The target is a DUF952 domain-containing protein from Oculatella sp. LEGE 06141.

Target sequence: MGLIIHIAHPEHWQTAQTQGEYRPEGLEVEGFIHCSTVEQVIQVANAFYRGQHGLVLLVIDMERVRSPIKVEPPIHPNPEQADSVAEEQYPHIYGSLNLDAIVQVVDFSPNANGTFTLPAALKSV

Starting nanobody (VHH), numbered sequentially along the chain: QVQLVESGGGSVQAGGSLRLSCAASGSTFFIKTMGWYRQAPGKQRELVAAITSRGTTDYADFVKGRFTISRDNAKNTVYLQMNSLKPEDTAVYYCKAELSYGADTKNTPDYWGQGTQVTVSS

This is the structural model for those sequences.
């Protein structure tokens, strides 16, 4: 089971439900949608989304994604520095996200101190 | 979270050289830009030099030609080679790291080191 996670702003998710595909502003700027594994998502949330309310996690089945997926460093990889690339890699979706690839949408709210913890819905049993 | 540790400061006579280092630890894979700022007594903190993860550099006009910034991504370390130092370069030099995850993030956190003193005597 190849599940990956995307942190979405409520306005981008709301727009996607109306338009039938998910196209955040970052897709136009960077050419891909940033995703994480379940093991990576909280580090990202605490670094970049601290204290933000109304977010959702899009739980995505990689096998259902129509756009190409590339596992690579988290920010604009530099091909000229490929042999010095950081070891930690993140899934990136190179194109819009078809909504039928999203198998779960999970509310994602910060704790009182502004940090995030993994929602119970995503914890393995 | 990113921690920054500066080193290489000290005292030098005018015309001398110093090499500052700033080592980053923590969430370093997200660092897009590292740079050096300085603050002399009674002045505001000002940019000296910055370098992106792709190697693009930016220098303040007052240091062009004398200082060189470089970056070792494998060590998460940025260097400032300071040549032809002048008394007016005397300041506390601060390392800064600017993180990015993507254009859709609304927070772009910045982290600062504690500073290292550079003193240039006549």
């Amino acid at each position: 089971m190849g599940l990956i996670i995307h942190i979405a702003h409520p306005e981008h998710w709301q727009t996607a439900q109306t338009q039938g595909e998910y196209r955040p502003e970052g897709l136009e700027v960077e050419g891909f949608i940033h995703c994480s594994t379940v093991e990576q998502v909280i580090q990202v949330a605490n670094a970049f989304y601290r204290g933000q309310h109304g977010l959702v996690l899009l739980v995505i089945d990689m096998e259902r994604v129509r756009s190409p997926i590339k596992v690579e460093p988290p920010i604009h990889p530099n091909p000229e520095q490929a042999d010095s690339v950081a070891e930690e890699q993140y899934p990136h979706i190179y194109g819009s996200l078809n909504l039928d690839a999203i198998v779960q949408v999970v509310d994602f709210s910060p704790n009182a101190n502004g940090t995030f913890t993994l929602p119970a819905a995503l914890k393995s049993v | 979270q990113v921690q920054l540790v500066e080193s290489g400061g000290g005292s030098v006579q005018a015309g001398g050289s110093l090499r500052l280092s700033c080592a980053a630890s923590g969430s370093t894979f997200f660092i897009k830009t590292m740079g050096w700022y300085r603050q002399a007594p009674g002045k505001q903190r000002e940019l000296v030099a910055a370098i992106t993860s792709r190697g693009t550099t930016d220098y303040a006009d007052f240091v062009k030609g004398r200082f060189t910034i470089s970056r070792d991504n494998a060590k998460n370390t940025v260097y400032l080679q300071m040549n032809s130092l002048k008394p007016e370069d005397t300041a506390v030099y601060y390392c800064k790291a600017e993180l990015s995850y993507g254009a859709d993030t609304k927070n772009t956190p910045d982290y600062w080191g504690q500073g290292t003193q550079v003193t240039v005597s006549s």

All structures and changes in binding described here are predictions of a computational model, not experimental observations.

## Mutant 1: Y101W+G102S

Q: In the binder's CDR3 loop, Tyr101 lies against target His34, Val44 and Phe48 and hydrogen-bonds to Ser36, while binder Gly102 grazes target Glu30 and His34. What does Y101W+G102S do?

A: It ranks better and becomes the baseline. Trp101 keeps a backbone hydrogen bond to target His34 and trades the Ser36 bond for packing against Cys35, Tyr49, Pro74 and Tyr90. Ser102 rests on His34. The larger ring probably fills this aromatic pocket more fully, though neither edit is tested alone.

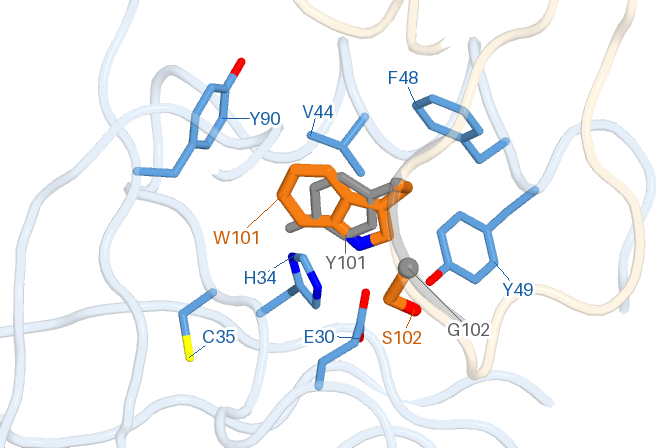
Y101W+G102S, with old side chains in gray, new ones in orange, and target residues including His34, Phe48 and Tyr49 in blue. Throughout, dashed lines are the polar contacts of just the one model drawn; the description keeps to bonds found in a majority of the models.

## Mutant 2: S27L+F29V

Q: In CDR1, binder Ser27 has no stable contact, and Phe29 lies against target Glu87 and Glu88. How does S27L+F29V fare?

A: It is strongly favored by the calculation and becomes the baseline. Leu27 reaches target Gln43, and Val29 packs against Pro74 and Glu88. Binder Trp101 also gains a hydrogen bond to target Tyr49. Aliphatic side chains may fit this surface more closely, but the credit cannot be divided.

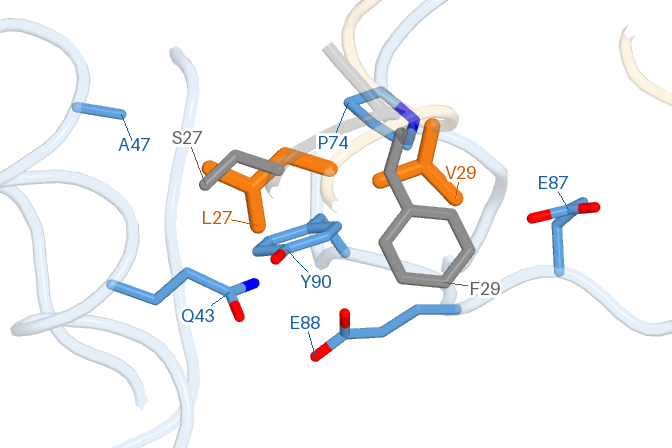
S27L+F29V beside target Gln43, Pro74, Glu87 and Glu88.

## Mutant 3: A103K+D104Y

Q: In CDR3, binder Ala103 sits against target Val29 and Glu30. Its neighbor Asp104 touches target His12 and hydrogen-bonds to His9 and the backbone of Glu25 and Gly26. What follows from A103K+D104Y?

A: The mutant is far less likely to bind, by the model, which cannot place it reliably. Lysine may be too long for alanine's site, and tyrosine may forfeit aspartate's bonds to the target backbone.

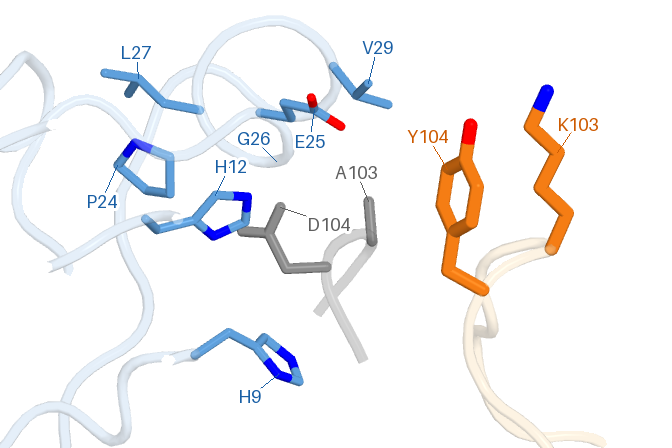
A103K+D104Y overlaid on the baseline pose, near target His9, Glu25, Gly26 and Val29.

## Mutant 4: L27F+T105L

Q: Binder Leu27 touches target Gln43, and Thr105 in CDR3 touches target Tyr49. What is the effect of L27F+T105L?

A: It ranks worse. Phe27 meets target Ala47 instead of Gln43, and Leu105 touches Phe48 as well as Tyr49. These contacts do not clearly explain the decline.

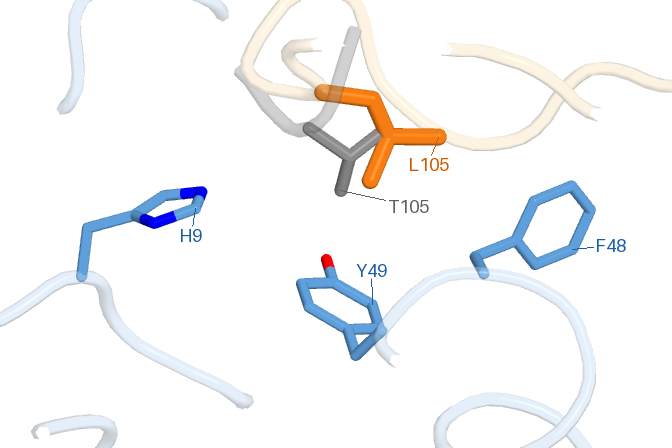
T105L with target His9, Phe48 and Tyr49.

## Mutant 5: F30L+R54M

Q: Binder Phe30 in CDR1 nestles against target Phe48, Pro74 and Tyr90, while the backbone of Arg54 in CDR2 hydrogen-bonds to target Asn78. How does F30L+R54M compare with the baseline?

A: It is computed to be unfavorable. Leu30 misses Tyr90, Met54 only brushes target His76 and Pro77, and binder Trp101 loses its Pro74 contact and Tyr49 bond. The Phe30 ring may help seat Trp101, although R54M could also contribute.

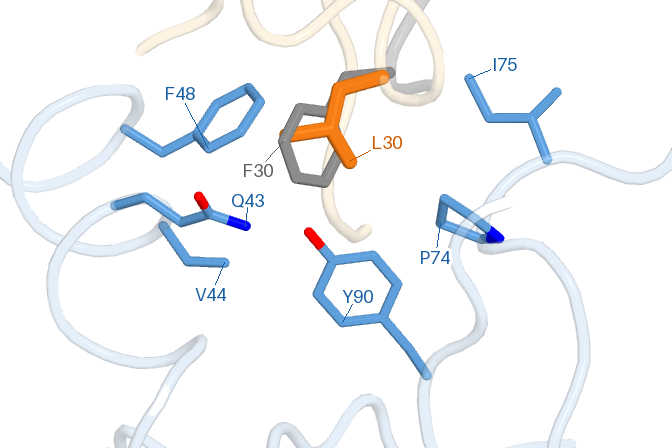
F30L among target Phe48, Pro74 and Tyr90.

## Mutant 6: S53T

Q: Binder Ser53 in CDR2 shares a backbone-to-backbone hydrogen bond with target Asn78. What does S53T change?

A: It is predicted to be tolerated, ranking about the same, so the baseline keeps serine. Thr53 preserves the bond, which needs no particular side chain, and adds contact with target Ile75 without evident benefit.

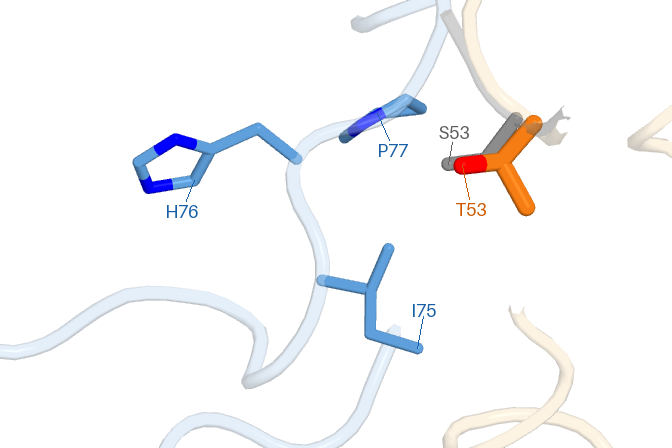
S53T beside target Ile75, His76 and Pro77.

## Mutant 7: S100T+A103K

Q: Binder Ser100 in CDR3 skims target Phe48 and Ile75. Binder Ala103 lies against target Val29 and Glu30, its backbone bonded to the latter. What happens with S100T+A103K?

A: It ranks far worse, and no dependable complex emerges. Both mutants carrying A103K end this way, which suggests that lysine fits poorly despite the nearby negative charge of Glu30. The edit is never isolated, however.

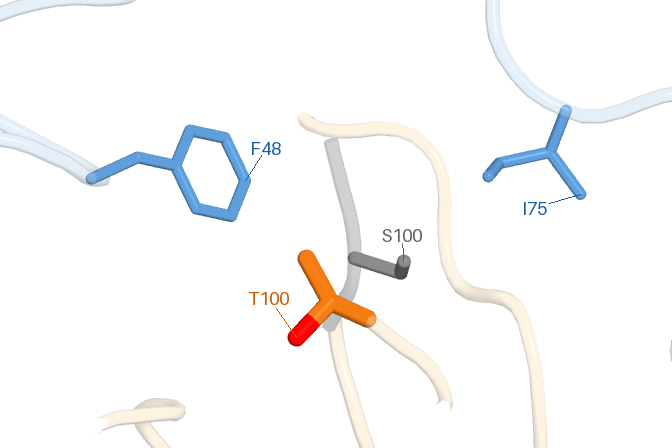
S100T overlaid on the baseline pose, near target Phe48 and Ile75.

## Mutant 8: V29G+S102Y

Q: Binder Val29 contacts target Pro74 and Glu88, and binder Ser102 contacts target His34. Where does V29G+S102Y rank?

A: It is strongly disfavored by the calculation. Gly29 hardly reaches the target. Tyr102 spreads over target Gly26, Glu30, Ile33 and His34, but binder Trp101 loses its backbone bond to His34 and its Pro74 contact. The new ring may displace Trp101, while glycine gives up valine's packing.

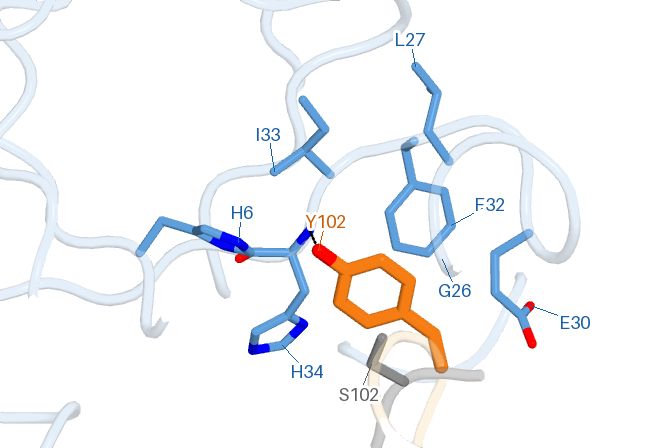
S102Y with target Gly26, Glu30, Ile33 and His34.

## Mutant 9: F30M+S53F

Q: Binder Phe30 meets target Phe48, Pro74 and Tyr90, and binder Ser53 bonds to the backbone of target Asn78. What does F30M+S53F bring?

A: It is predicted to be severely damaging, and the binder's placement becomes uncertain. Losing the ring at 30, crowding at 53, or both could be responsible.

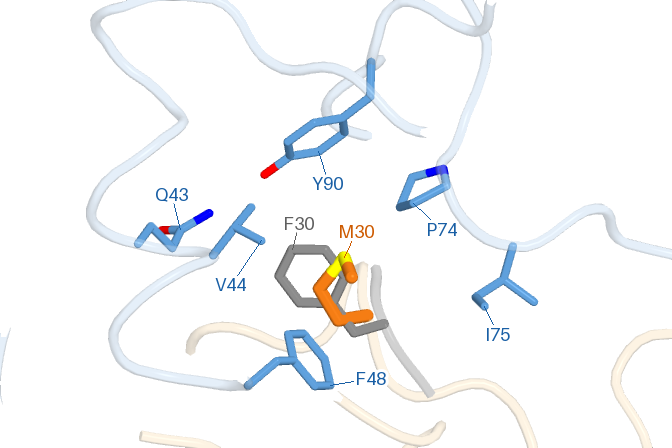
F30M overlaid on the baseline pose, near target Phe48, Pro74 and Tyr90.

## Mutant 10: V29W+S102N

Q: Binder Val29 rests on target Pro74 and Glu88, and binder Ser102 on target His34. How does the model treat V29W+S102N?

A: It ranks worse. Trp29 leaves Pro74, packs against target Glu88 and Tyr90, and hydrogen-bonds to Tyr90. Asn102 keeps His34 and bonds to target Tyr49. The added bonds may not repay the lost Pro74 packing or the cost of fitting larger side chains.

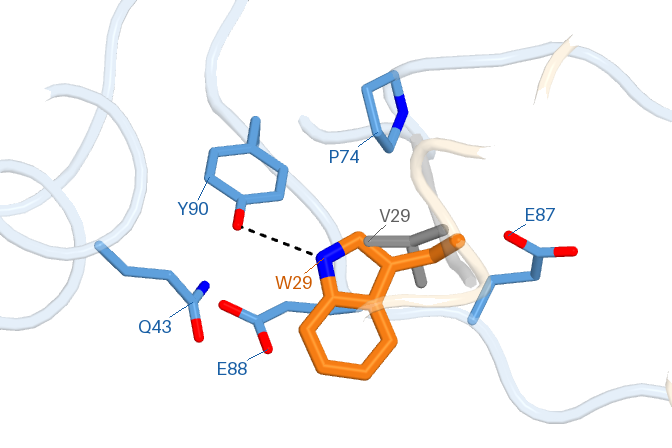
V29W beside target Pro74, Glu88 and Tyr90.

## Mutant 11: V29F+W101N

Q: Binder Val29 touches target Pro74 and Glu88, while binder Trp101 lies among target His34, Val44, Phe48, Tyr49, Pro74 and Tyr90. What comes of V29F+W101N?

A: By the model, this mutant is much less likely to bind, and its position is unresolved. Earlier designs docked with Phe29, so suspicion falls on the small, polar Asn101, which would leave much of the pocket empty.

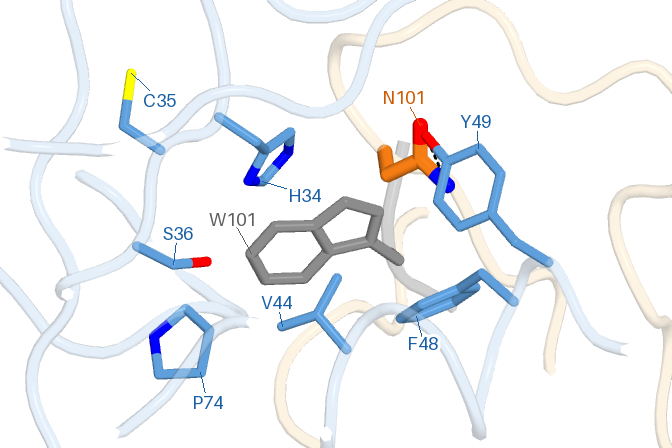
W101N among target His34, Val44, Phe48 and Tyr49.

## Mutant 12: D104F+N107G

Q: Binder Asp104 bonds to target His9, Glu25 and Gly26, whereas Asn107 in CDR3 only grazes target Phe48 and Gln52. How does D104F+N107G fare?

A: It is computed to be highly unfavorable, with no trustworthy arrangement to inspect. Phenylalanine's side chain cannot replace aspartate's hydrogen bonds, and glycine may loosen the loop, so either could contribute.

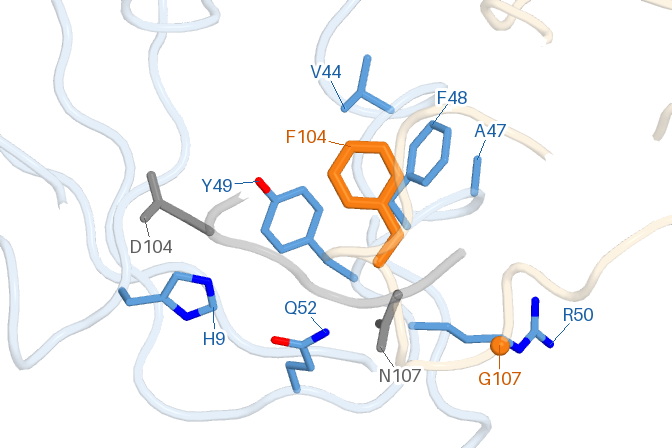
D104F+N107G overlaid on the baseline pose, near target His9, Phe48, Arg50 and Gln52.

## Mutant 13: F30L+S102Q

Q: Binder Phe30 contacts target Phe48, Pro74 and Tyr90, and binder Ser102 leans on target His34. What does F30L+S102Q do?

A: It ranks far worse. Leu30 again misses Tyr90, and binder Trp101 loses Pro74. Gln102 keeps His34, but binder Asp104 loses its bond to target His9, and binder Thr105 shifts from target Tyr49 to Phe48. The longer glutamine may disturb CDR3, compounding the loss of the ring.

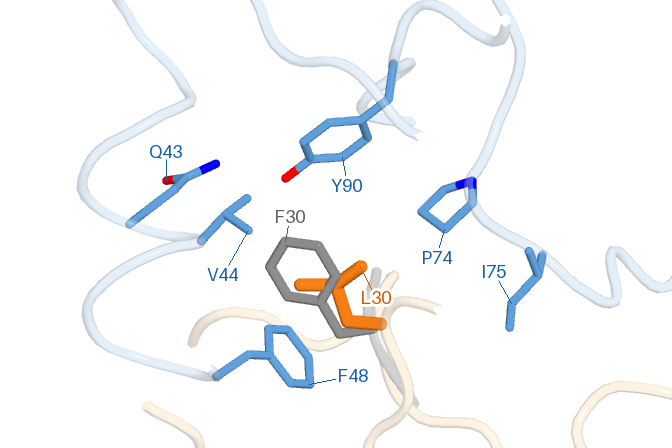
F30L with target Val44, Phe48, Pro74 and Tyr90.

## Mutant 14: D104E

Q: Binder Asp104 touches target His12, bonds to the backbone of Glu25 and Gly26, and uses its own backbone to bond to His9. What is the effect of D104E?

A: It is computed to be about neutral and is not carried forward. Glu104 loses the His9 bond but packs against His12 and Gly26 and keeps the bonds to Glu25 and Gly26. A carboxylate reaching that backbone seems to matter more than side-chain length.

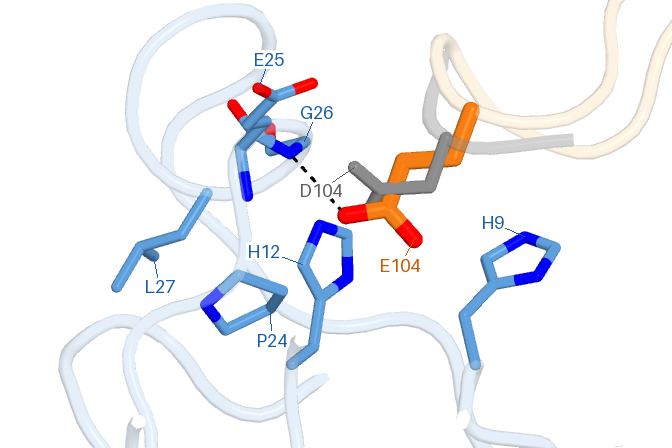
D104E beside target His9, His12, Glu25 and Gly26.

## Mutant 15: F30L+N107S

Q: Binder Phe30 sits against target Phe48, Pro74 and Tyr90, and binder Asn107 lightly touches target Phe48 and Gln52. How does F30L+N107S compare?

A: The calculation disfavors it. Ser107 gains a hydrogen bond to the backbone of target Phe48, but Leu30 lacks the Tyr90 contact and binder Trp101 loses Pro74. These losses recur in every F30L mutant, making that edit the likely cause.

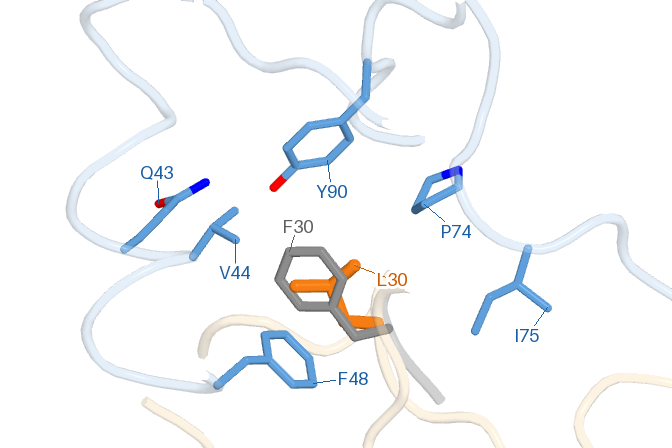
F30L near target Phe48, Pro74, Ile75 and Tyr90.

## Mutant 16: S53K

Q: Binder Ser53 meets target Asn78 through a hydrogen bond between their backbones. What happens with S53K?

A: It is predicted to be advantageous and becomes the baseline. In place of the Asn78 bond, Lys53 packs along target Ile75 and Pro77, hydrogen-bonds to the Ile75 backbone and forms a salt bridge with Glu87. Lysine probably suits the site because its hydrocarbon stem covers nonpolar residues while its positive tip reaches the acid.

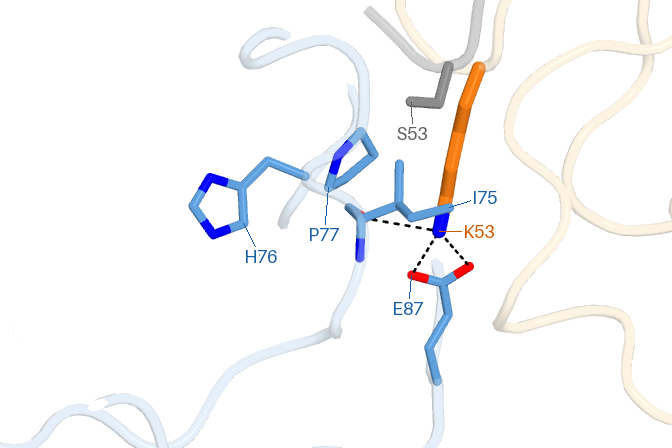
S53K with target Ile75, His76, Pro77 and Glu87.

## Mutant 17: R54I+D104Y

Q: Binder Arg54 now just skims target His76, Pro77 and Asn78. Binder Asp104 bonds to target His9, Glu25 and Gly26, although it lies near the like charge of Glu25. Where does R54I+D104Y rank?

A: It ranks worse. Ile54 rests on target Pro77. Tyr104 packs against target His9, His12 and Glu25 and bonds to Glu11, but aspartate's hydrogen bonds are gone. Their loss may outweigh any relief of charge repulsion, though R54I could share the blame.

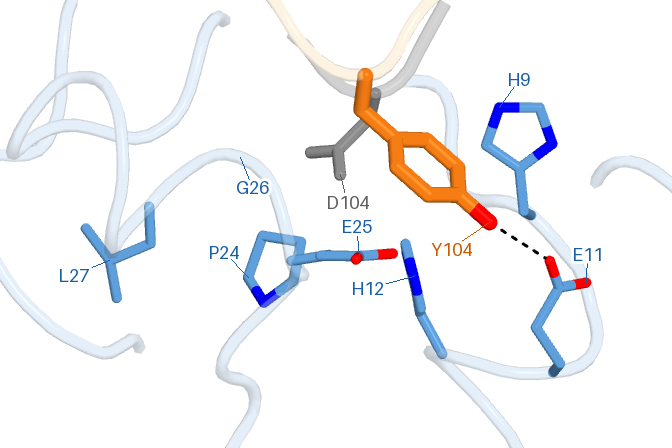
D104Y among target His9, Glu11, His12 and Glu25.

## The best design

The best design is mutant 16, which carries S27L+F29V+S53K+Y101W+G102S. It ranks far better than the starting nanobody, and its interface is predicted with confidence.

Final sequence: QVQLVESGGGSVQAGGSLRLSCAASGLTVFIKTMGWYRQAPGKQRELVAAITKRGTTDYADFVKGRFTISRDNAKNTVYLQMNSLKPEDTAVYYCKAELSWSADTKNTPDYWGQGTQVTVSS

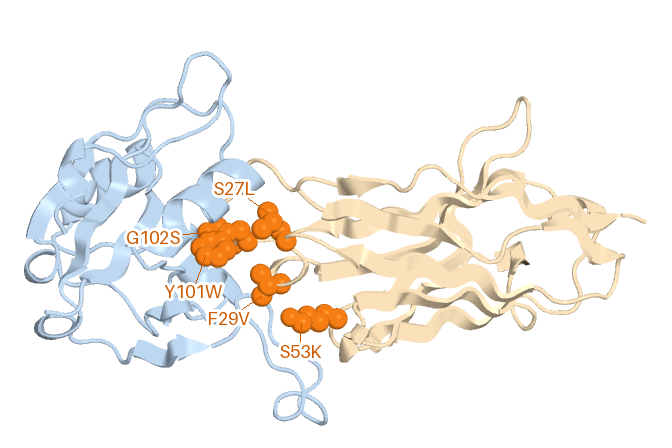
The final complex, with the target in pale blue, the binder in pale orange and side chains that differ from the start as orange spheres.

## What this target wants

The predictions favor an aromatic core on the binder. Trp101 fills the pocket lined by target His34, Val44, Phe48, Tyr49, Pro74 and Tyr90, and Phe30 shares much of that surface. Binder Leu99 and Pro109 further cover target Phe48.

Around this core, they favor aliphatic binder residues at 27 and 29, small ones at 102 and 103, an acid at 104 for the backbone of target Glu25 and Gly26, and lysine at 53 to reach target Glu87.

They disfavor removing the binder's rings at 30 or 101, adding bulk at 102 or 103, and placing an aromatic residue at 104, though these warnings all rest on paired edits. In these models, extra contacts nearby do not make up for disturbing the core.